The target is a bacterial putative zinc-finger domain-containing protein: MFICKDLVENMMDYIDNELDMKTLEELEKHTSECPECRAFVDTYKRMLELTGKLKDRSFVTPEIRERLKALLKSKIKPC

The starting antibody Fv, with heavy (HC) and light (LC) chains each numbered sequentially, is: VH: QVQLVQSGAEVKKPGASVKVSCKAFGYTFTNYAIHWVRQAPGQGLEWVGWIYPKNGETNYAQKFQGRVTMTRDTSISTAYMELSRLRSDDTAVYYCAREKGLLTPGGIWGQGTMVTVSS VL: DIQMTQSPSSVSASVGDRVTIACRASESVYSFLNWYQQRPGKAPQLLIYAASRLQSGVPSRFSGSGSGTDFTLTINSLQPEDFATYYCQQSLDYPPTFGGGTKLEIK

Here is the predicted structure of the unmutated complex.
């Protein structure tokens, strides 16, 4: 059972293409059913898009990435 | 079993409005966004917007902002797209598509509705 | 808007051939890249999502690869039913833009 808190971890794995198929299908279904998860994913995708426009991905270090992940987790309400 | 069935072809004059319906079967209508995508004859695909039936929230492509309205009636599992002030270059097949999930639009598509705008 | 460029715009091929279709994004879309097949006179159908994941019911002769800006759809051993138009689409940012399409023709 997925909760919104798990979403941040799964989105990071999605980008890295590390999610197994079963987990991806559960993520897709759960986020579709939850308005708060939808809003979070849209915000996360917007952050990714802005980062991609910089064209120098070295700007987003592993340390910065972990800080962003922690911040996003602190803002997610339980579904 | 999951399917989307759209209303029939429409012929309109410039300046008129059209409202296309998309009836959902075989799944919980409120759990998945419905996207609208159009395709002019011989051309590619163009995203118009989406509606999330659970709360009625919409997102429209800027090109259509002010001319498109997306609604739904959850009691009959039906989404609608209305396009006003029609022009000849609005002639296209209009598709509704249910997302696969939040990450992937376009999982299941309706059969399409041809809208022809001619004087 | 994120521009999606497909190449080639059309391909002629024979049954049994291997075909590769390219899609390039104007900025990184990570793995938010989908492929659709549209047979003549029909609605599009989802083939591949998350750049490389096959939609249920799609034959294994289809494969997707790439991430970031450069993506490839490969069809191994073409079958008669594969002659269609193929579209890539990014689903990272609004509007979720499509490539211009690649028409795959017999011969």
């Amino acid at each position: 059972m997925f909760i919104c808190k798990d979403l941040v971890e799964n989105m990071m794995d999605y980008i890295d293409n590390e999610l197994d198929m079963k987990t991806l299908e559960e993520l897709e279904k759960h986020t579709s059913e939850c308005p708060e998860c939808r809003a979070f994913v849209d915000t996360y995708k917007r952050m990714l898009e802005l980062t991609g426009k910089l064209k120098d991905r070295s700007f987003v270090t592993p340390e910065i990435r972990e800080r962003l992940k922690a911040l996003l987790k602190s803002k997610i309400k339980p579904c | 079993q999951v399917q989307l069935v759209q209303s029939g072809a429409e012929v309109k004059k410039p300046g008129a409005s059209v409202k296309v319906s998309c009836k959902a079967f075989g799944y919980t209508f409120t759990n998945y966004a419905i996207h609208w995508v159009r395709q002019a004859p011989g051309q590619g695909l163009e995203w118009v917007g989406w509606i999330y039936p659970k709360n009625g929230e919409t997102n429209y492509a800027q090109k259509f902002q002010g001319r498109v309205t997306m609604t739904r009636d959850t009691s009959i599992s039906t989404a609608y797209m209305e396009l006003s002030r029609l022009r000849s270059d609005d002639t296209a097949v209009y598709y509704c598509a249910r997302e696969k999930g939040l990450l992937t639009p376009g999982g299941i598509w309706g059969q399409g509705t041809m809208v022809t705008v001619s004087s | 808007d994120i521009q999606m460029t497909q190449s080639p715009s059309s391909v002629s091929a024979s049954v049994g051939d291997r075909v590769t279709i390219a899609c390039r994004a104007s900025e990184s879309v990570y793995s938010f890249l989908n492929w659709y097949q549209q047979r003549p006179g029909k609605a599009p159908q989802l083939l591949i999502y998350a750049a490389s994941r096959l939609q249920s019911g799609v034959p294994s002769r289809f494969s997707g690869s790439g991430s970031g800006t450069d993506f490839t759809l490969t069809i191994n051993s073409l079958q008669p039913e594969d002659f269609a138009t193929y579209y890539c689409q990014q689903s990272l940012d609004y509007p979720p833009t499509f490539g211009g399409g690649t028409k795959l023709e017999i011969k």

None of these binders has been made or assayed; all structures and effects on binding are predictions.

## Variant 1: LC Leu92Ala

LC Leu92Ala trims a leucine in CDR-L3 whose contacts are unknown, because the starting design cannot be placed reliably on the target. The variant ranks worse, so the start remains the parent. Its placement is also uncertain, leaving no contacts to explain the result.

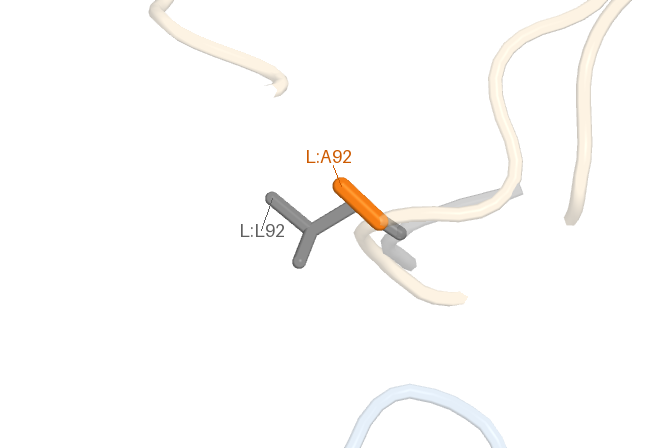
LC Leu92Ala is shown with the old binder laid onto the new pose, old side chain gray and new orange; target residues, blue in the close-ups, are too distant to appear here. The close-ups each come from a single predicted structure, whose polar contacts are dashed; the discussion ignores those that don't recur across predictions.

## Variant 2: HC Leu102Phe, LC Asp93Asn

HC Leu102Phe puts an aromatic ring in CDR-H3, and LC Asp93Asn removes a negative charge from CDR-L3. Neither old residue has known contacts. The pair comes out far ahead in the prediction and becomes the parent.

In a now well-defined complex, HC Phe102 rests against target Thr31, Arg38, Val41 and Asp42, while its backbone hydrogen-bonds to Glu28 and Ser32. LC Asn93 touches and hydrogen-bonds to target Glu49. The ring may fill its site better, and the amide may relieve repulsion between acids, but their contributions cannot be separated.

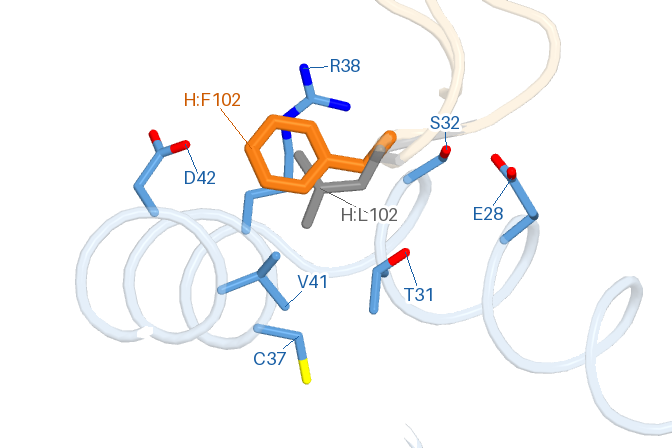
HC Leu102Phe is shown with target Glu28, Thr31, Ser32, Arg38, Val41 and Asp42.

## Variant 3: LC Asn93Lys

LC Asn93Lys replaces the amide bonded to target Glu49 with a longer, positive side chain. The calculation favors it, and it is carried forward.

The lysine loses that hydrogen bond but still lies against Glu49, whose opposite charge may outweigh repulsion from nearby target Lys53. Elsewhere, target Ser32 switches its backbone partner from HC Phe102 to HC Asn31, LC Ser31 meets target Ile15, and LC Glu27 no longer sits close to the like-charged target Glu49.

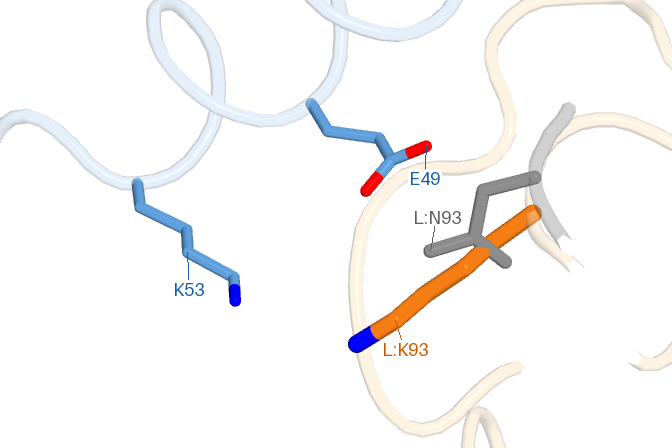
LC Asn93Lys appears beside target Glu49 and Lys53.

## Variant 4: HC Lys54Val

HC Lys54Val alters a CDR-H2 residue that hydrogen-bonds to the backbone of target Glu33 and leans on Pro35. It ranks far worse and is dropped. No reliable complex emerges, plausibly because valine's short side chain can neither reach as far nor donate a hydrogen bond.

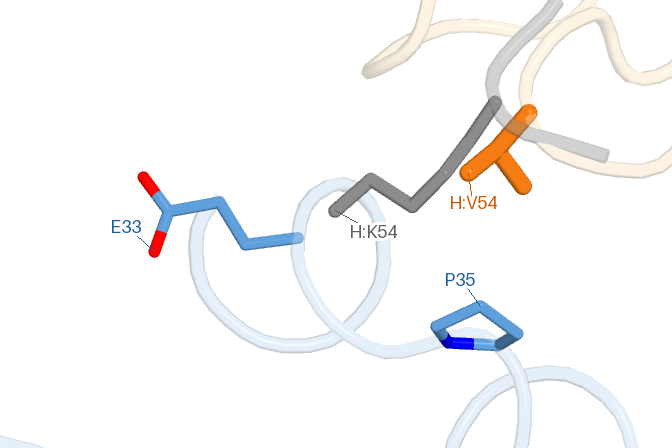
HC Lys54Val is shown with target Glu33 and Pro35.

## Variant 5: HC Phe102Ile

HC Phe102Ile exchanges the ring lying against target Thr31, Arg38, Val41 and Asp42 for a branched aliphatic group. This is predicted to impair binding, so phenylalanine stays.

Isoleucine keeps Arg38 and Val41 and gains a backbone hydrogen bond to target Lys45, but loses Thr31 and Asp42. Hydrogen bonds from HC Tyr52 to target Glu33, and from LC Ser52 and LC Arg53 to target Asn17, also disappear. The site seems to need a broad ring, beyond simple hydrophobicity.

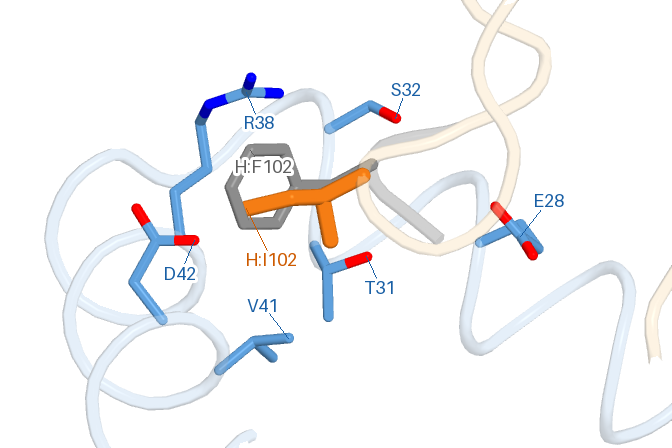
HC Phe102Ile is drawn among target Glu28, Thr31, Ser32, Arg38, Val41 and Asp42.

## Variant 6: HC Glu99His, LC Tyr30Ser

HC Glu99His replaces the CDR-H3 acid that forms a salt bridge with target Arg38. LC Tyr30Ser shrinks a CDR-L1 residue that touches target Ile15 and Leu48 and hydrogen-bonds to the backbones of Leu48 and Gly52. The calculation strongly disfavors the pair, and neither is kept.

The binding arrangement becomes uncertain. Histidine lacks the negative charge and serine lacks tyrosine's reach, so either could be responsible.

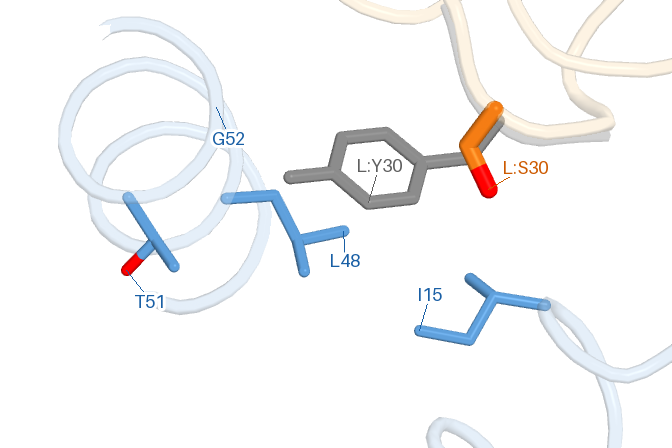
LC Tyr30Ser, laid onto the parent's pose, is shown with target Ile15, Leu48, Thr51 and Gly52.

## Variant 7: LC Phe32Tyr

LC Phe32Tyr adds a hydroxyl to a CDR-L1 ring surrounded by target Met11, Tyr14, Ile15, Lys45 and Leu48. The variant comes out far behind in the prediction and is set aside. It has no dependable placement, but the parent suggests a reason: this largely nonpolar pocket may offer the hydroxyl neither room nor a bonding partner.

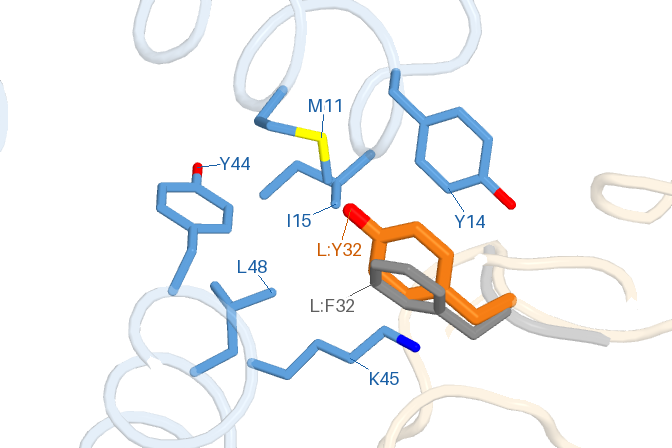
LC Phe32Tyr, laid onto the parent's pose, is shown with target Met11, Tyr14, Ile15, Tyr44, Lys45 and Leu48.

## Variant 8: LC Tyr30Arg, LC Tyr49Ala

LC Tyr30Arg puts a charge where tyrosine meets target Ile15, Leu48 and Gly52, while LC Tyr49Ala removes a framework ring touching target Leu24. Together they rank much worse, and the parent stands. The complex is no longer well defined; losing aromatic cover over either hydrophobic patch could explain that.

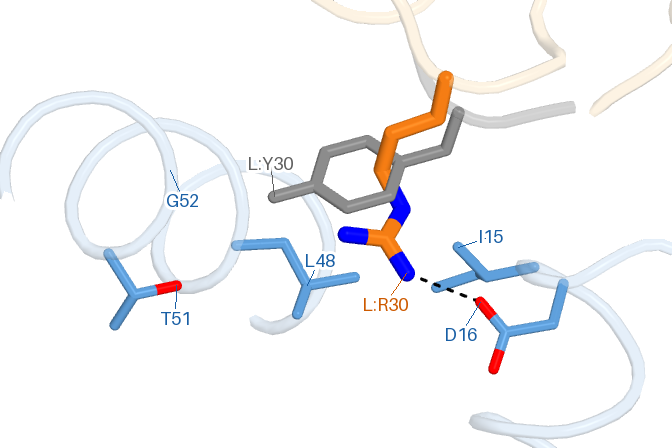
LC Tyr30Arg appears with target Ile15, Asp16, Leu48, Thr51 and Gly52.

## Variant 9: LC Ser91Thr

LC Ser91Thr adds a methyl group to a CDR-L3 residue whose backbone hydrogen-bonds to target Lys45. The ranking is essentially unchanged, and the parent keeps serine.

The bond persists, and the HC Phe102 backbone picks up one to target Glu28. A contact made through the main chain probably tolerates such a small side-chain change.

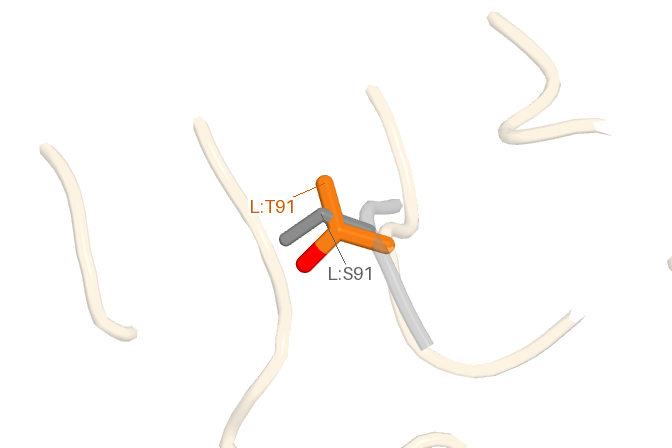
LC Ser91Thr is shown with no target residue near enough to draw.

## Variant 10: HC Phe102Ile, LC Tyr30Ser

HC Phe102Ile and LC Tyr30Ser remove two rings, the first beside target Arg38 and Val41, the second beside Ile15 and Leu48. The combination is predicted to impair binding severely and is discarded.

No trustworthy contacts remain to inspect. Since HC Phe102Ile alone costs less, losing LC Tyr30 probably adds harm of its own.

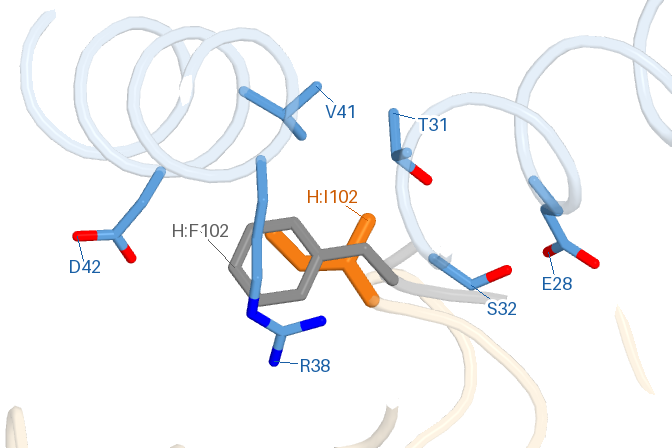
HC Phe102Ile is shown with target Glu28, Thr31, Ser32, Arg38, Val41 and Asp42.

## Variant 11: LC Pro96Tyr

LC Pro96Tyr replaces a CDR-L3 proline that makes no consistent contact with the target. The variant ranks better and becomes the parent.

Tyrosine hydrogen-bonds to target Lys45, so its length and hydroxyl likely put an idle position to use. The HC Phe102 backbone also bonds to target Glu28, although LC Ser31 stops packing against target Ile15 and LC Arg53 loses its bond to target Asn17.

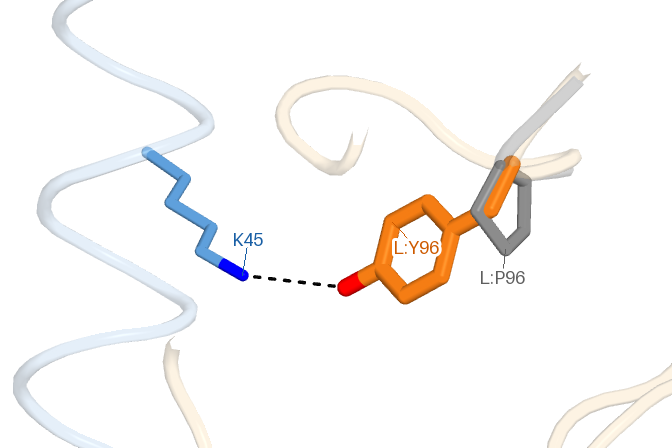
LC Pro96Tyr appears beside target Lys45.

## Variant 12: HC Leu103Trp, LC Ser31His

HC Leu103Trp enlarges a CDR-H3 residue nestled among target Met11, Tyr14, Leu27 and Glu28, its backbone bonded to Glu28. LC Ser31His changes a CDR-L1 residue bonded to the backbone of target Ile15. The pair is heavily disfavored by the calculation and is not kept.

Histidine preserves its bond and adds contact with target Asp16 and Asn17. Tryptophan reaches target Val41 but loses Met11 and Leu27, and both CDR-H3 backbone bonds to Glu28 vanish. Its bulk may displace the loop, though neither edit is tried alone.

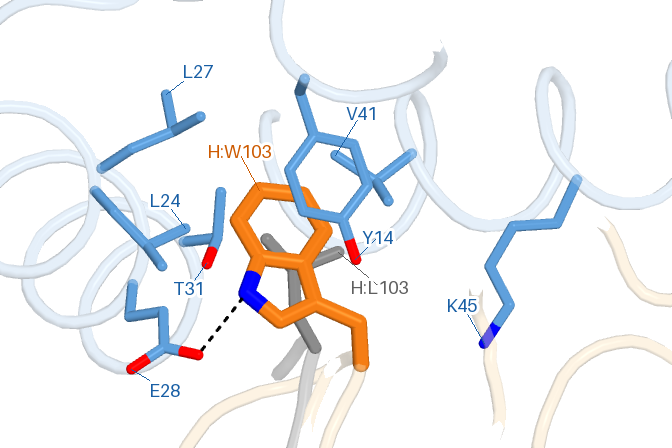
HC Leu103Trp is drawn with target Tyr14, Leu24, Leu27, Glu28, Thr31, Val41 and Lys45.

## Variant 13: HC Gly101His, HC Thr104Lys

In CDR-H3, HC Gly101His adds a side chain where glycine just grazes target Glu28 and Ser32, and HC Thr104Lys replaces a hydrogen-bond partner of Glu28. The variant falls far behind in the prediction, leaving the parent in place.

Its position on the target is unresolved. Lysine could in principle pair with Glu28, but either larger residue may crowd this closely fitted loop.

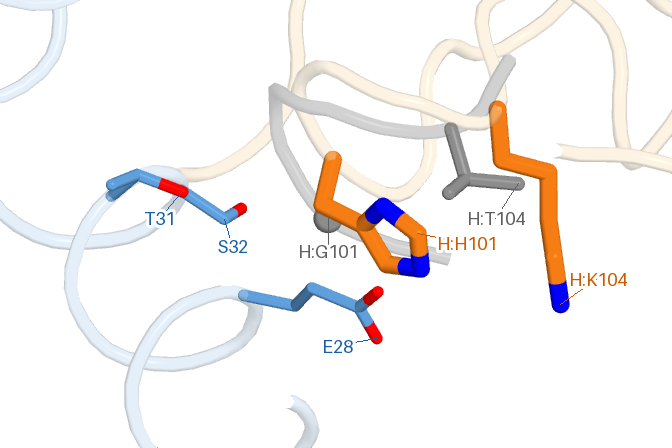
HC Gly101His and HC Thr104Lys are shown with target Glu28, Thr31 and Ser32.

## Variant 14: HC Glu99Gln

HC Glu99Gln neutralizes the acid that pairs with target Arg38 and, in this parent, hydrogen-bonds to Ser32. It ranks far worse, so glutamate stays.

Glutamine keeps the Ser32 bond but loses the salt bridge. HC Tyr52 and HC Lys54 also lose contact with target Pro35, and the tyrosine's bond to target Glu33 goes. Because the side chain's shape hardly changes, charge is the likely cause.

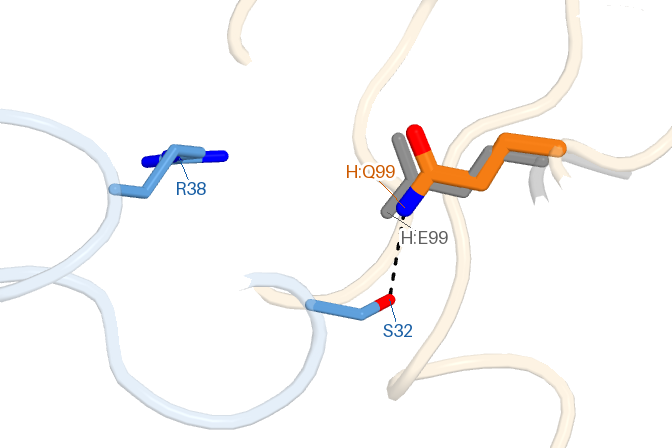
HC Glu99Gln appears with target Ser32 and Arg38.

## Variant 15: HC Asn31Arg, HC Leu103Phe

HC Asn31Arg lengthens a CDR-H1 residue that touches target Glu33 and bonds through its backbone to Ser32. HC Leu103Phe places a ring among target Met11, Tyr14, Leu27 and Glu28. The edits are predicted to impair binding greatly, and both are dropped.

Arginine keeps Glu33 but loses the Ser32 bond. Phenylalanine retains leucine's contacts and adds target Thr31 and Val41, yet HC Phe102 and LC Ser31 lose their hydrogen bonds, and LC Phe32 parts from target Met11. Extra bulk may unsettle these neighbors, although the arginine could also be responsible.

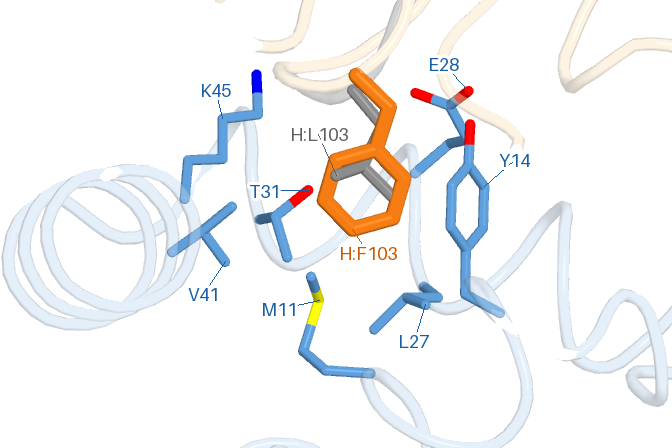
HC Leu103Phe is drawn with target Met11, Tyr14, Leu27, Glu28, Thr31, Val41 and Lys45.

## What the predictions favor

Variant 11 is the best overall and ranks far better than the start. It carries HC Leu102Phe, LC Asp93Lys and LC Pro96Tyr: VH: QVQLVQSGAEVKKPGASVKVSCKAFGYTFTNYAIHWVRQAPGQGLEWVGWIYPKNGETNYAQKFQGRVTMTRDTSISTAYMELSRLRSDDTAVYYCAREKGFLTPGGIWGQGTMVTVSS VL: DIQMTQSPSSVSASVGDRVTIACRASESVYSFLNWYQQRPGKAPQLLIYAASRLQSGVPSRFSGSGSGTDFTLTINSLQPEDFATYYCQQSLKYPYTFGGGTKLEIK

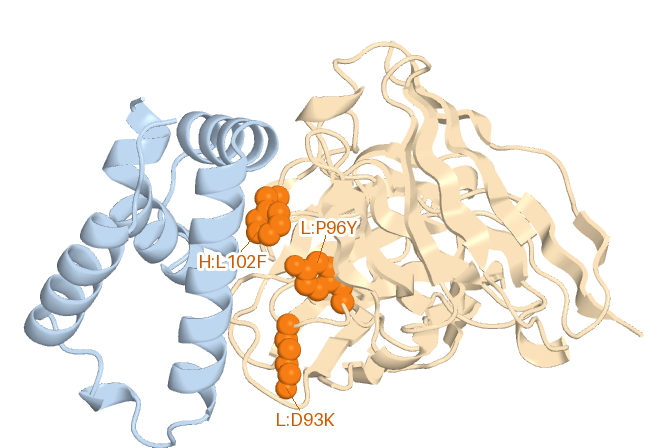
The final complex is shown with the target pale blue, the binder pale orange and side chains that differ from the start as orange spheres.

The predictions favor closely fitted nonpolar side chains against the target's helices: phenylalanine at HC 102 over target Arg38 and Val41, and phenylalanine at LC 32 among target Met11, Tyr14, Ile15 and Leu48. Paired edits suggest, less firmly, keeping leucine at HC 103, tyrosines at LC 30 and LC 49, and small residues at HC 101 and HC 104 near target Glu28.

Around this core, they favor matched polar partners: an acid at HC 99 for target Arg38, lysine at HC 54 for the backbone of target Glu33, lysine at LC 93 beside target Glu49, and tyrosine at LC 96 reaching target Lys45.

The calculations argue against neutralizing HC Glu99, shortening HC Lys54, removing the contacting rings or adding a hydroxyl to LC Phe32. Extra bulk on either side of HC Phe102 also looks unfavorable, even when the larger residue touches more of the target.